A minibinder against a TrkA family protein

Our starting design is a 71-residue minibinder that lays two helices against a TrkA family potassium uptake protein from Haloplanus, possibly just one domain of it.

The target: MKIRSLRRSTDETTDDGSGVDFCVLGGGPVAAAIARSLHADGHLVTAVDEGSDGAADHRVVRGDPTDLQQLAAADIGDGSTVIVATPRDERNLLLAQLVRTHFGVADVVVRVNDPDRHDVVAAAGHDPFCVSTALSTALVDELTRPVRENA

The starting binder: SDEEILKIFKERLEKGAEVAKKKNNEELLEEAYEFQLEAFKLYAEEHDFEEEEVEDFEKELKEIFEKAMKQ

Co-folded model of the target and the binder:
Amino acid sequence: MKIRSLRRSTDETTDDGSGVDFCVLGGGPVAAAIARSLHADGHLVTAVDEGSDGAADHRVVRGDPTDLQQLAAADIGDGSTVIVATPRDERNLLLAQLVRTHFGVADVVVRVNDPDRHDVVAAAGHDPFCVSTALSTALVDELTRPVRENA
Amino acid sequence: SDEEILKIFKERLEKGAEVAKKKNNEELLEEAYEFQLEAFKLYAEEHDFEEEEVEDFEKELKEIFEKAMKQ
Repeated sequence: MKIRSLRRSTDETTDDGSGVDFCVLGGGPVAAAIARSLHADGHLVTAVDEGSDGAADHRVVRGDPTDLQQLAAADIGDGSTVIVATPRDERNLLLAQLVRTHFGVADVVVRVNDPDRHDVVAAAGHDPFCVSTALSTALVDELTRPVRENA
Repeated sequence: SDEEILKIFKERLEKGAEVAKKKNNEELLEEAYEFQLEAFKLYAEEHDFEEEEVEDFEKELKEIFEKAMKQ
């Protein structure tokens, strides 16, 4: 009775054509690592990046993410999480504001490179994620684990 | 549109200024103004705004900043 539909299953896992689970904006090693990790966890991911960095298993839209037509190609939907992850904090602020306004996405995480800008981003009503804080926390946690050979 | 996006720069500055004033943090208010101004200049450059358009909108952001500083 059903051909069941891998087609049908795919449609049911996407929310009425809503688009990707995650969209990662920006280039560079941090953005690429985020996109790869989310994809490896089984999520549907698009990255938007001006540069080409070789093979990726997830979809990549090449272009300037501040160009709204390029963002329209990224398949961002209402249920998507957008991760703004360029190495420049002022560009990340702009991108967060564009994405929230143009696509109506409520779930936007903004990479902050300079920890002194964390509070400024939060005060503007965005959800900052400071990479230097995350790195230091992860490193300290690793160094203070009771049993290192036991991952 | 450009008009909708320019409105967002103002709204986000107003929100940041409100937070900074509640914290009695003048430095945060100054940084919020400067950071929004940097983001606007990047947008204006990429969208080929005329110099007069840039100057007019910079005045609007500065007015919001100066009003917040007086409160």

The binder's first helix runs from the target's Leu98 and Thr101 across to Ala123 and Ala124. Its second passes over Val120, Leu93 and Leu94 and reaches Asp64 and Arg91. The structures and binding changes we discuss all come from computation, and none has been measured. Each mutant is made from, and compared with, the best design so far, which we call the template.

1. We begin with isoleucine 5 to alanine, and the mutant is predicted to bind much more weakly. Ile5, in the first helix, rests against the target's Leu98, which alanine scarcely reaches. The likely cost is lost hydrophobic packing, and we keep isoleucine.

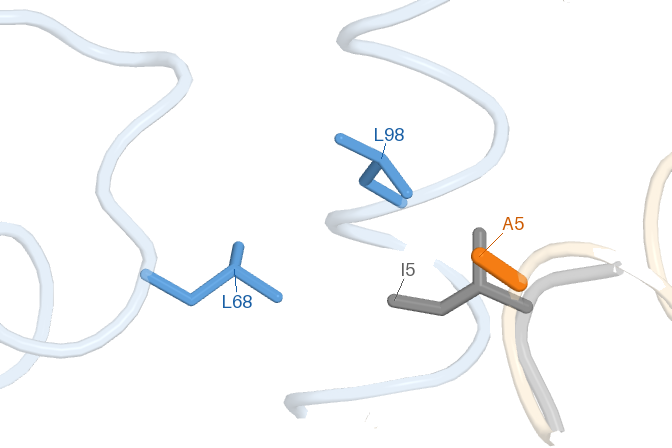
Isoleucine 5 to alanine near Leu68 and Leu98, with the old side chain in gray, the new one in orange and target residues in blue. In every panel, a dashed line is a polar contact in that particular model; the text goes by what most predictions agree on, which may be fewer bonds.

2. Alanine 39 to asparagine gives a far poorer predicted binder. Ala39, in the second helix, sits against the target's Leu93 and Leu94. The mutant cannot be placed on the target reliably, so we can only suspect that a larger, polar group fits badly against these leucines.

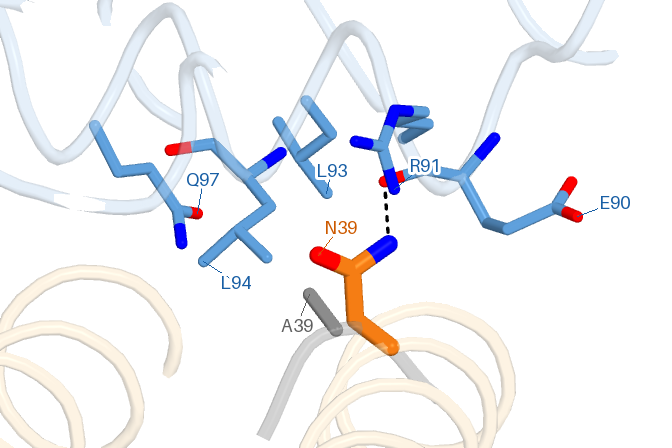
Alanine 39 to asparagine, with the target's Leu93, Leu94 and Gln97.

3. With glutamate 46 to lysine, the design is predicted to bind more tightly. Glu46, late in the second helix, has a salt bridge to the target's Arg91 and a hydrogen bond to Thr66, but lies close to the negative Asp64. Lysine gives up those bonds and pairs with Asp64 instead. Turning that repulsion into attraction seems to outweigh the losses, and this mutant becomes the template.

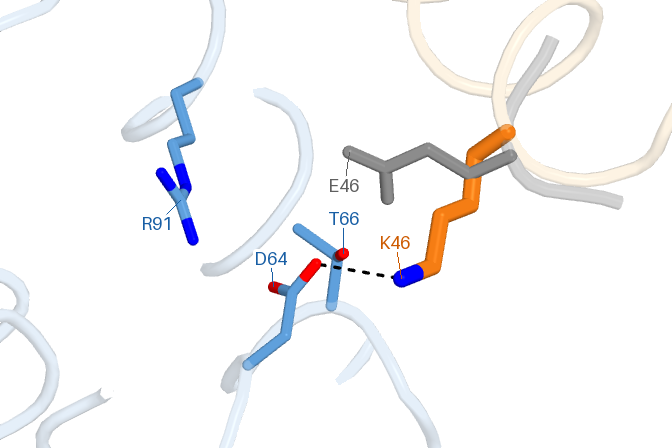
Glutamate 46 to lysine, beside the target's Asp64, Thr66 and Arg91.

4. Alanine 39 to serine makes the design far less likely to bind, by the model. Serine still touches the target's Leu93 but loses Leu94. It is only slightly larger than alanine, so polarity may be the trouble: a hydroxyl is costly to bury against leucines. Ala39 stays.

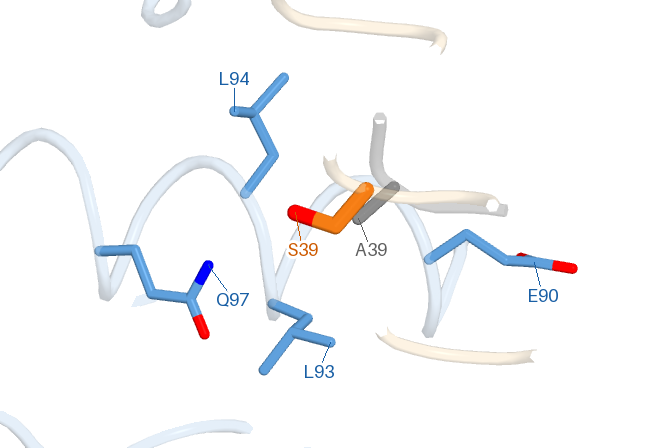
Alanine 39 to serine, near the target's Leu93 and Leu94.

5. Next is isoleucine 8 to tyrosine, which yields a better predicted binder. Both side chains lie against the target's Gln97 and Thr101, but tyrosine also reaches Arg100. Meanwhile the binder's Arg12 is no longer close to that like charge, though it loses its contact with the target's His126. Broader packing and less repulsion may both help, and Tyr8 joins the template.

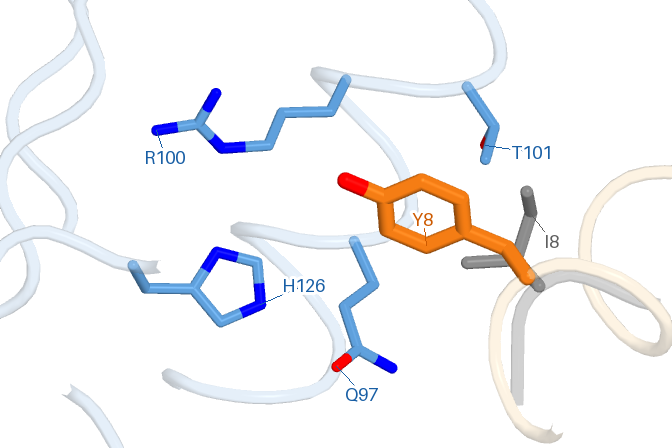
Isoleucine 8 to tyrosine, with the target's Gln97, Arg100, Thr101 and His126.

6. We combine lysine 15 to leucine with leucine 42 to glutamate, and the mutant is predicted to bind far more weakly. Lys15 lies along the target's Ala124 and Gly125, which leucine only grazes. Glu42 keeps Leu42's contacts with the target's Arg91 and Leu94 and forms salt bridges to Arg88 and Arg91, but puts a negative charge near Glu90. Either replacement could be responsible, and neither is kept.

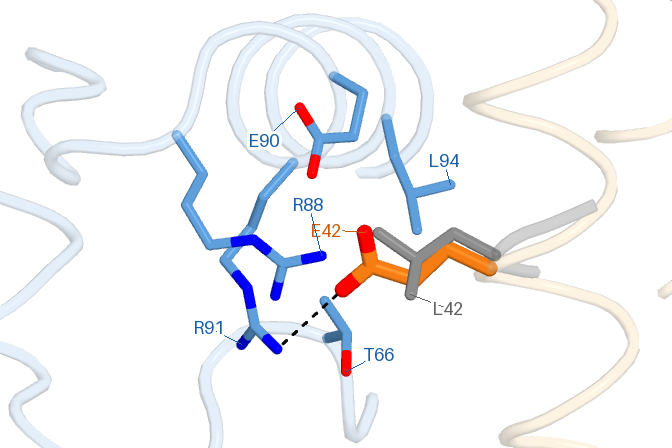
Leucine 42 to glutamate, among the target's Arg88, Glu90, Arg91 and Leu94.

7. Alanine 39 to serine, now on the template carrying Tyr8, is a poorer predicted binder. This time serine touches the target's Leu93 and hydrogen-bonds to Gln97 and the backbone of Leu94. The drop is smaller than before, perhaps because the hydroxyl finds partners, but these apparently do not make up for alanine's packing against Leu94.

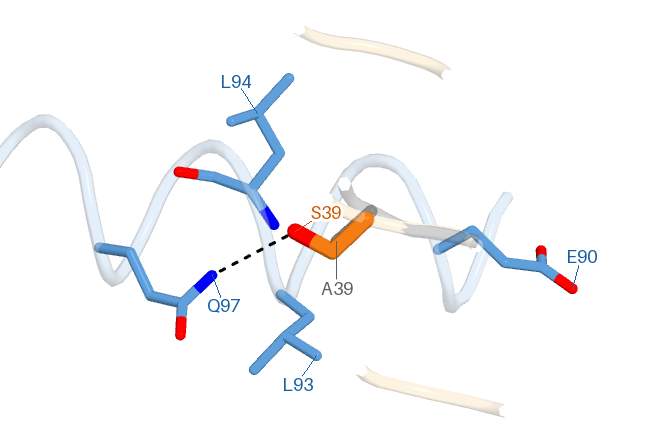
Alanine 39 to serine, with the target's Leu93, Leu94 and Gln97.

8. Phenylalanine 35 to leucine, together with phenylalanine 49 to leucine, is more likely to bind, by the model. Leu35, in the second helix, keeps the ring's contacts with the target's Glu90, Leu93, Arg117 and Val120, but loses Asp89 and Val121. The neighboring binder residues Gln36 and Glu38 gain packing against Leu93 and Glu90, respectively. Position 49, in a loop, has no lasting target contact either way. The second helix may sit better, but we cannot credit either replacement alone, and both enter the template.

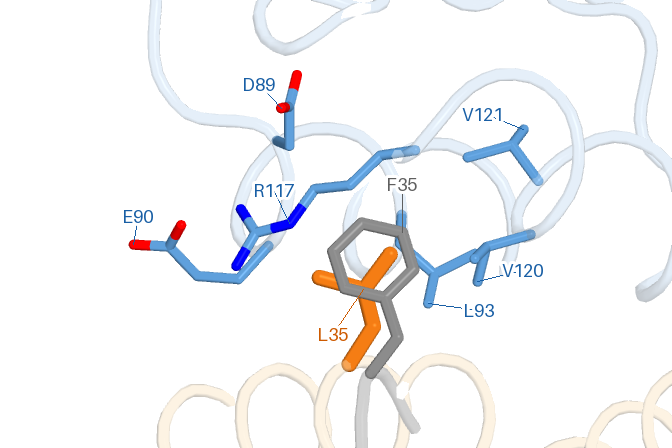
Phenylalanine 35 to leucine, surrounded by the target's Asp89, Glu90, Leu93, Arg117, Val120 and Val121.

9. Serine 1 to glutamine with alanine 39 to isoleucine produces a much poorer predicted binder. Ser1, at the binder's tip, only brushes the target's His102, and glutamine makes no stable contact. Ile39 still meets the target's Leu93 and Leu94, but the binder's Arg12, Lys15 and Leu35 each lose some packing. The bulkier side chain may be wedging the surfaces apart, although this pair cannot establish that. We keep neither.

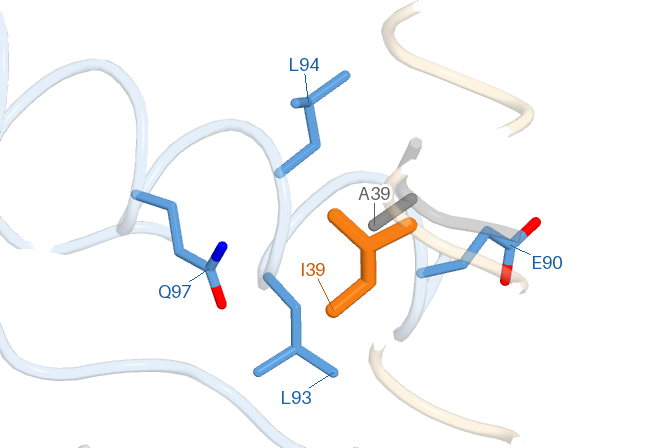
Alanine 39 to isoleucine, against the target's Leu93 and Leu94.

10. When arginine 12 to glycine is paired with aspartate 48 to glycine, the design is far less likely to bind, by the model. Arg12, in the first helix, lies against the target's Gln97 and Ala124 and hydrogen-bonds to the Ala124 backbone. Glycine retains almost none of this, and the backbone hydrogen bond between the binder's Gly16 and the target's Ala123 also disappears. Loop position 48 has no persistent target contact with either residue. Losing arginine is the likelier cause, though it is not tested alone, and the template stands.

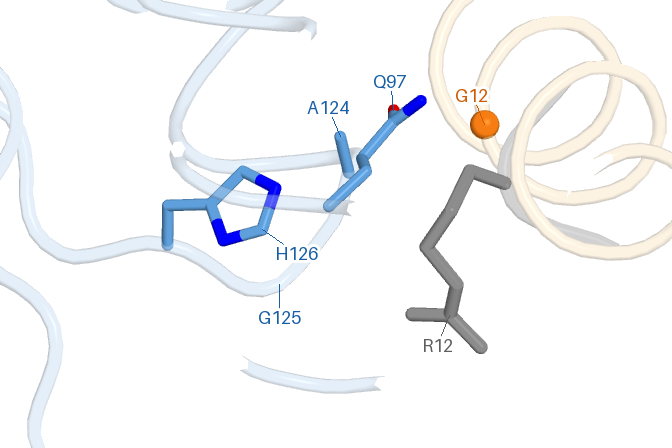
Arginine 12 to glycine, near the target's Gln97, Ala124, Gly125 and His126.

11. After leucine 35 to glutamate, the binder is predicted to bind much more weakly. Glutamate gains a salt bridge to the target's Arg117 and still touches Val120, but lets go of Glu90 and Leu93. The binder's Gln36 loses Leu93 as well. A charge pair seems a poor trade for hydrophobic cover here, so Leu35 stays.

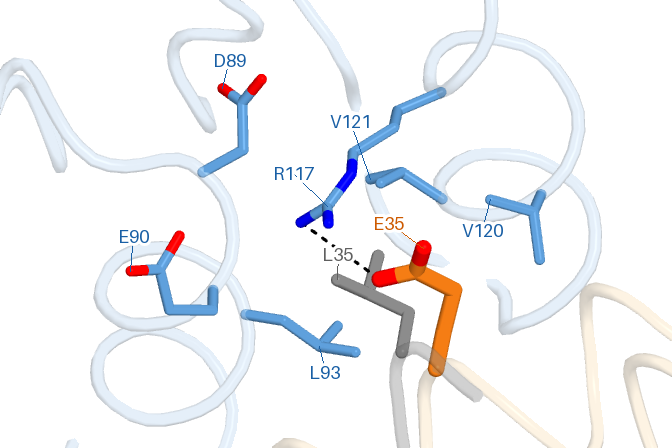
Leucine 35 to glutamate, with the target's Glu90, Leu93, Arg117 and Val120.

12. Lysine 46 to arginine is predicted to bind about as tightly as the template. Arginine keeps the salt bridge to the target's Asp64, adds another to Asp67, and rests against Thr66 and Asp67. The added contacts bring no clear gain, suggesting that positive charge near Asp64 is what counts. We retain lysine.

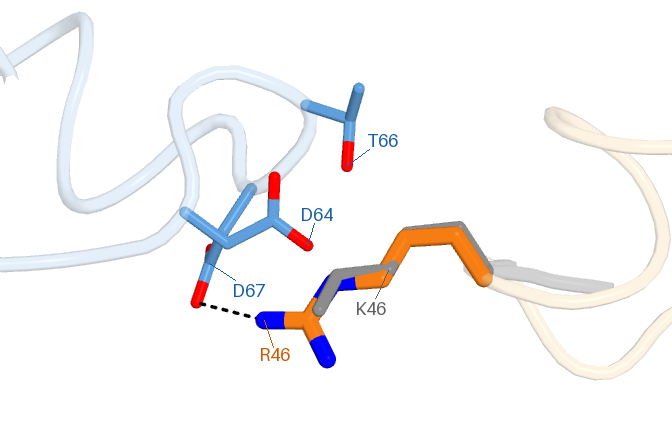
Lysine 46 to arginine, beside the target's Asp64, Thr66 and Asp67.

13. Leucine 35 to alanine leaves us with a far poorer predicted binder. Alanine hardly reaches the target's Leu93, Arg117 and Val120, and the binder's Gln36 again loses Leu93. Taken with the glutamate mutant, this suggests that the site needs both bulk and hydrophobic character, so leucine remains.

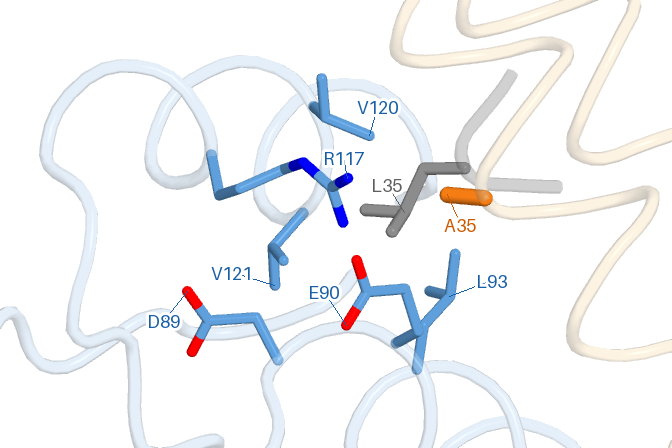
Leucine 35 to alanine, near the target's Leu93, Arg117 and Val120.

14. With glutamate 38 to glutamine, the design is about equally likely to bind, by the model. Glu38, in the second helix, forms a salt bridge to the target's Arg117 while pressing against the like-charged Glu90. Glutamine keeps the packing and removes both attraction and repulsion, which may roughly cancel. The template is unchanged.

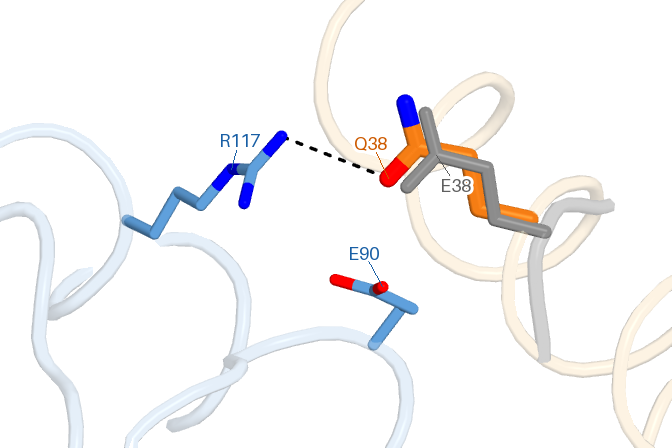
Glutamate 38 to glutamine, with the target's Glu90 and Arg117.

15. Glutamate 38 to aspartate plus histidine 47 to leucine is neither a better nor a poorer predicted binder. The shorter Asp38 touches the target's Glu90 but no longer pairs with Arg117. At the end of the second helix, Leu47 loses the contact His47 makes with the target's Leu68. Neither interaction looks essential, though the replacements could offset each other, and we carry neither forward.

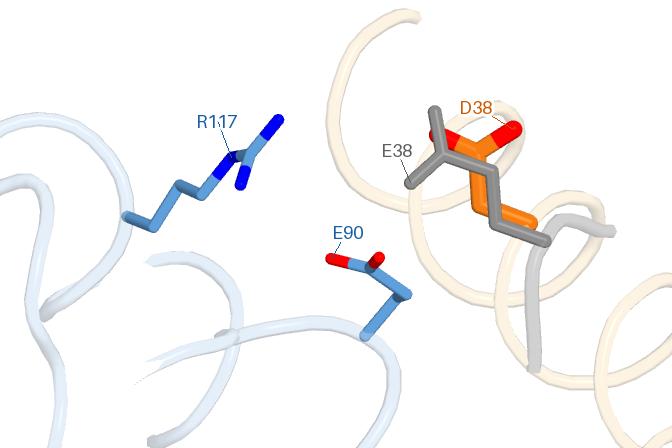
Glutamate 38 to aspartate, with the target's Glu90 and Arg117.

16. Tyrosine 8 to lysine is predicted to bind more weakly. Where the ring covers the target's Gln97, Arg100 and Thr101, lysine only skims Thr101, and the binder's Arg12 is once more close to Arg100. Lost packing and renewed repulsion probably explain the drop, so we keep tyrosine.

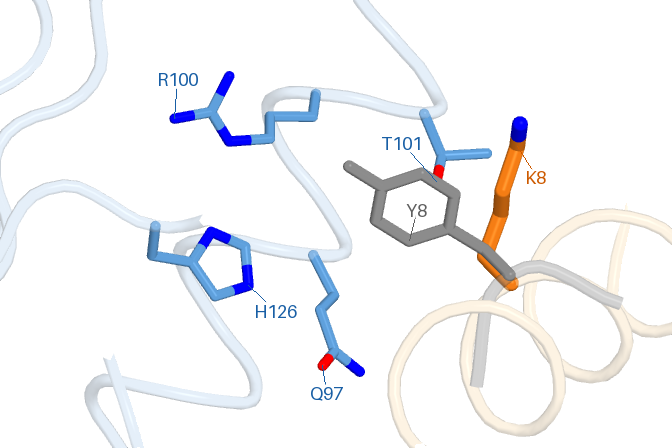
Tyrosine 8 to lysine, near the target's Gln97, Arg100 and Thr101.

The best design overall is mutant 8, which carries isoleucine 8 to tyrosine, phenylalanine 35 to leucine, glutamate 46 to lysine and phenylalanine 49 to leucine. It is predicted to bind much more tightly than the starting design, and its interface is modelled with confidence.

Its sequence: SDEEILKYFKERLEKGAEVAKKKNNEELLEEAYELQLEAFKLYAEKHDLEEEEVEDFEKELKEIFEKAMKQ

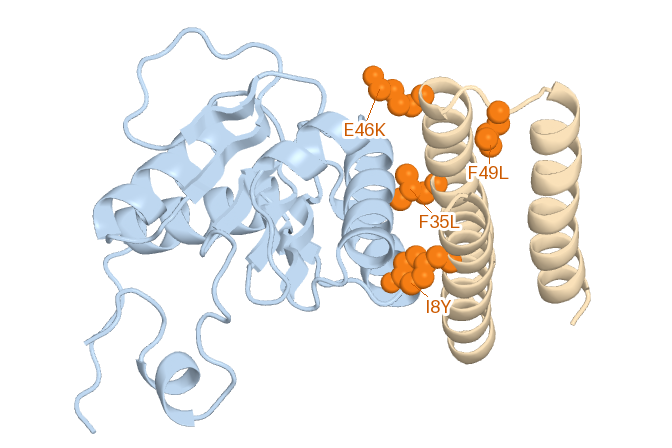
The final complex, with the target in pale blue, the binder in pale orange and the side chains that differ from the start as orange spheres.

So what does this target want? The predictions favor close hydrophobic packing over its Leu93, Leu94, Leu98 and Val120. On the binder, that means a substantial nonpolar side chain such as isoleucine at position 5 and leucine at 35, with a small alanine at 39. They also favor tyrosine at 8, reaching the target's Arg100, and lysine or arginine at 46, facing its Asp64. The binder's Arg12, Lys15 and Leu42 look worth keeping, though each is changed only in a pair, while position 38 appears tolerant.

The predictions argue against shrinking binder positions 5 or 35 to alanine, placing lysine at 8, and putting polar or possibly bulky groups at 39. Above all, they discourage trading hydrophobic packing for a new salt bridge or hydrogen bond.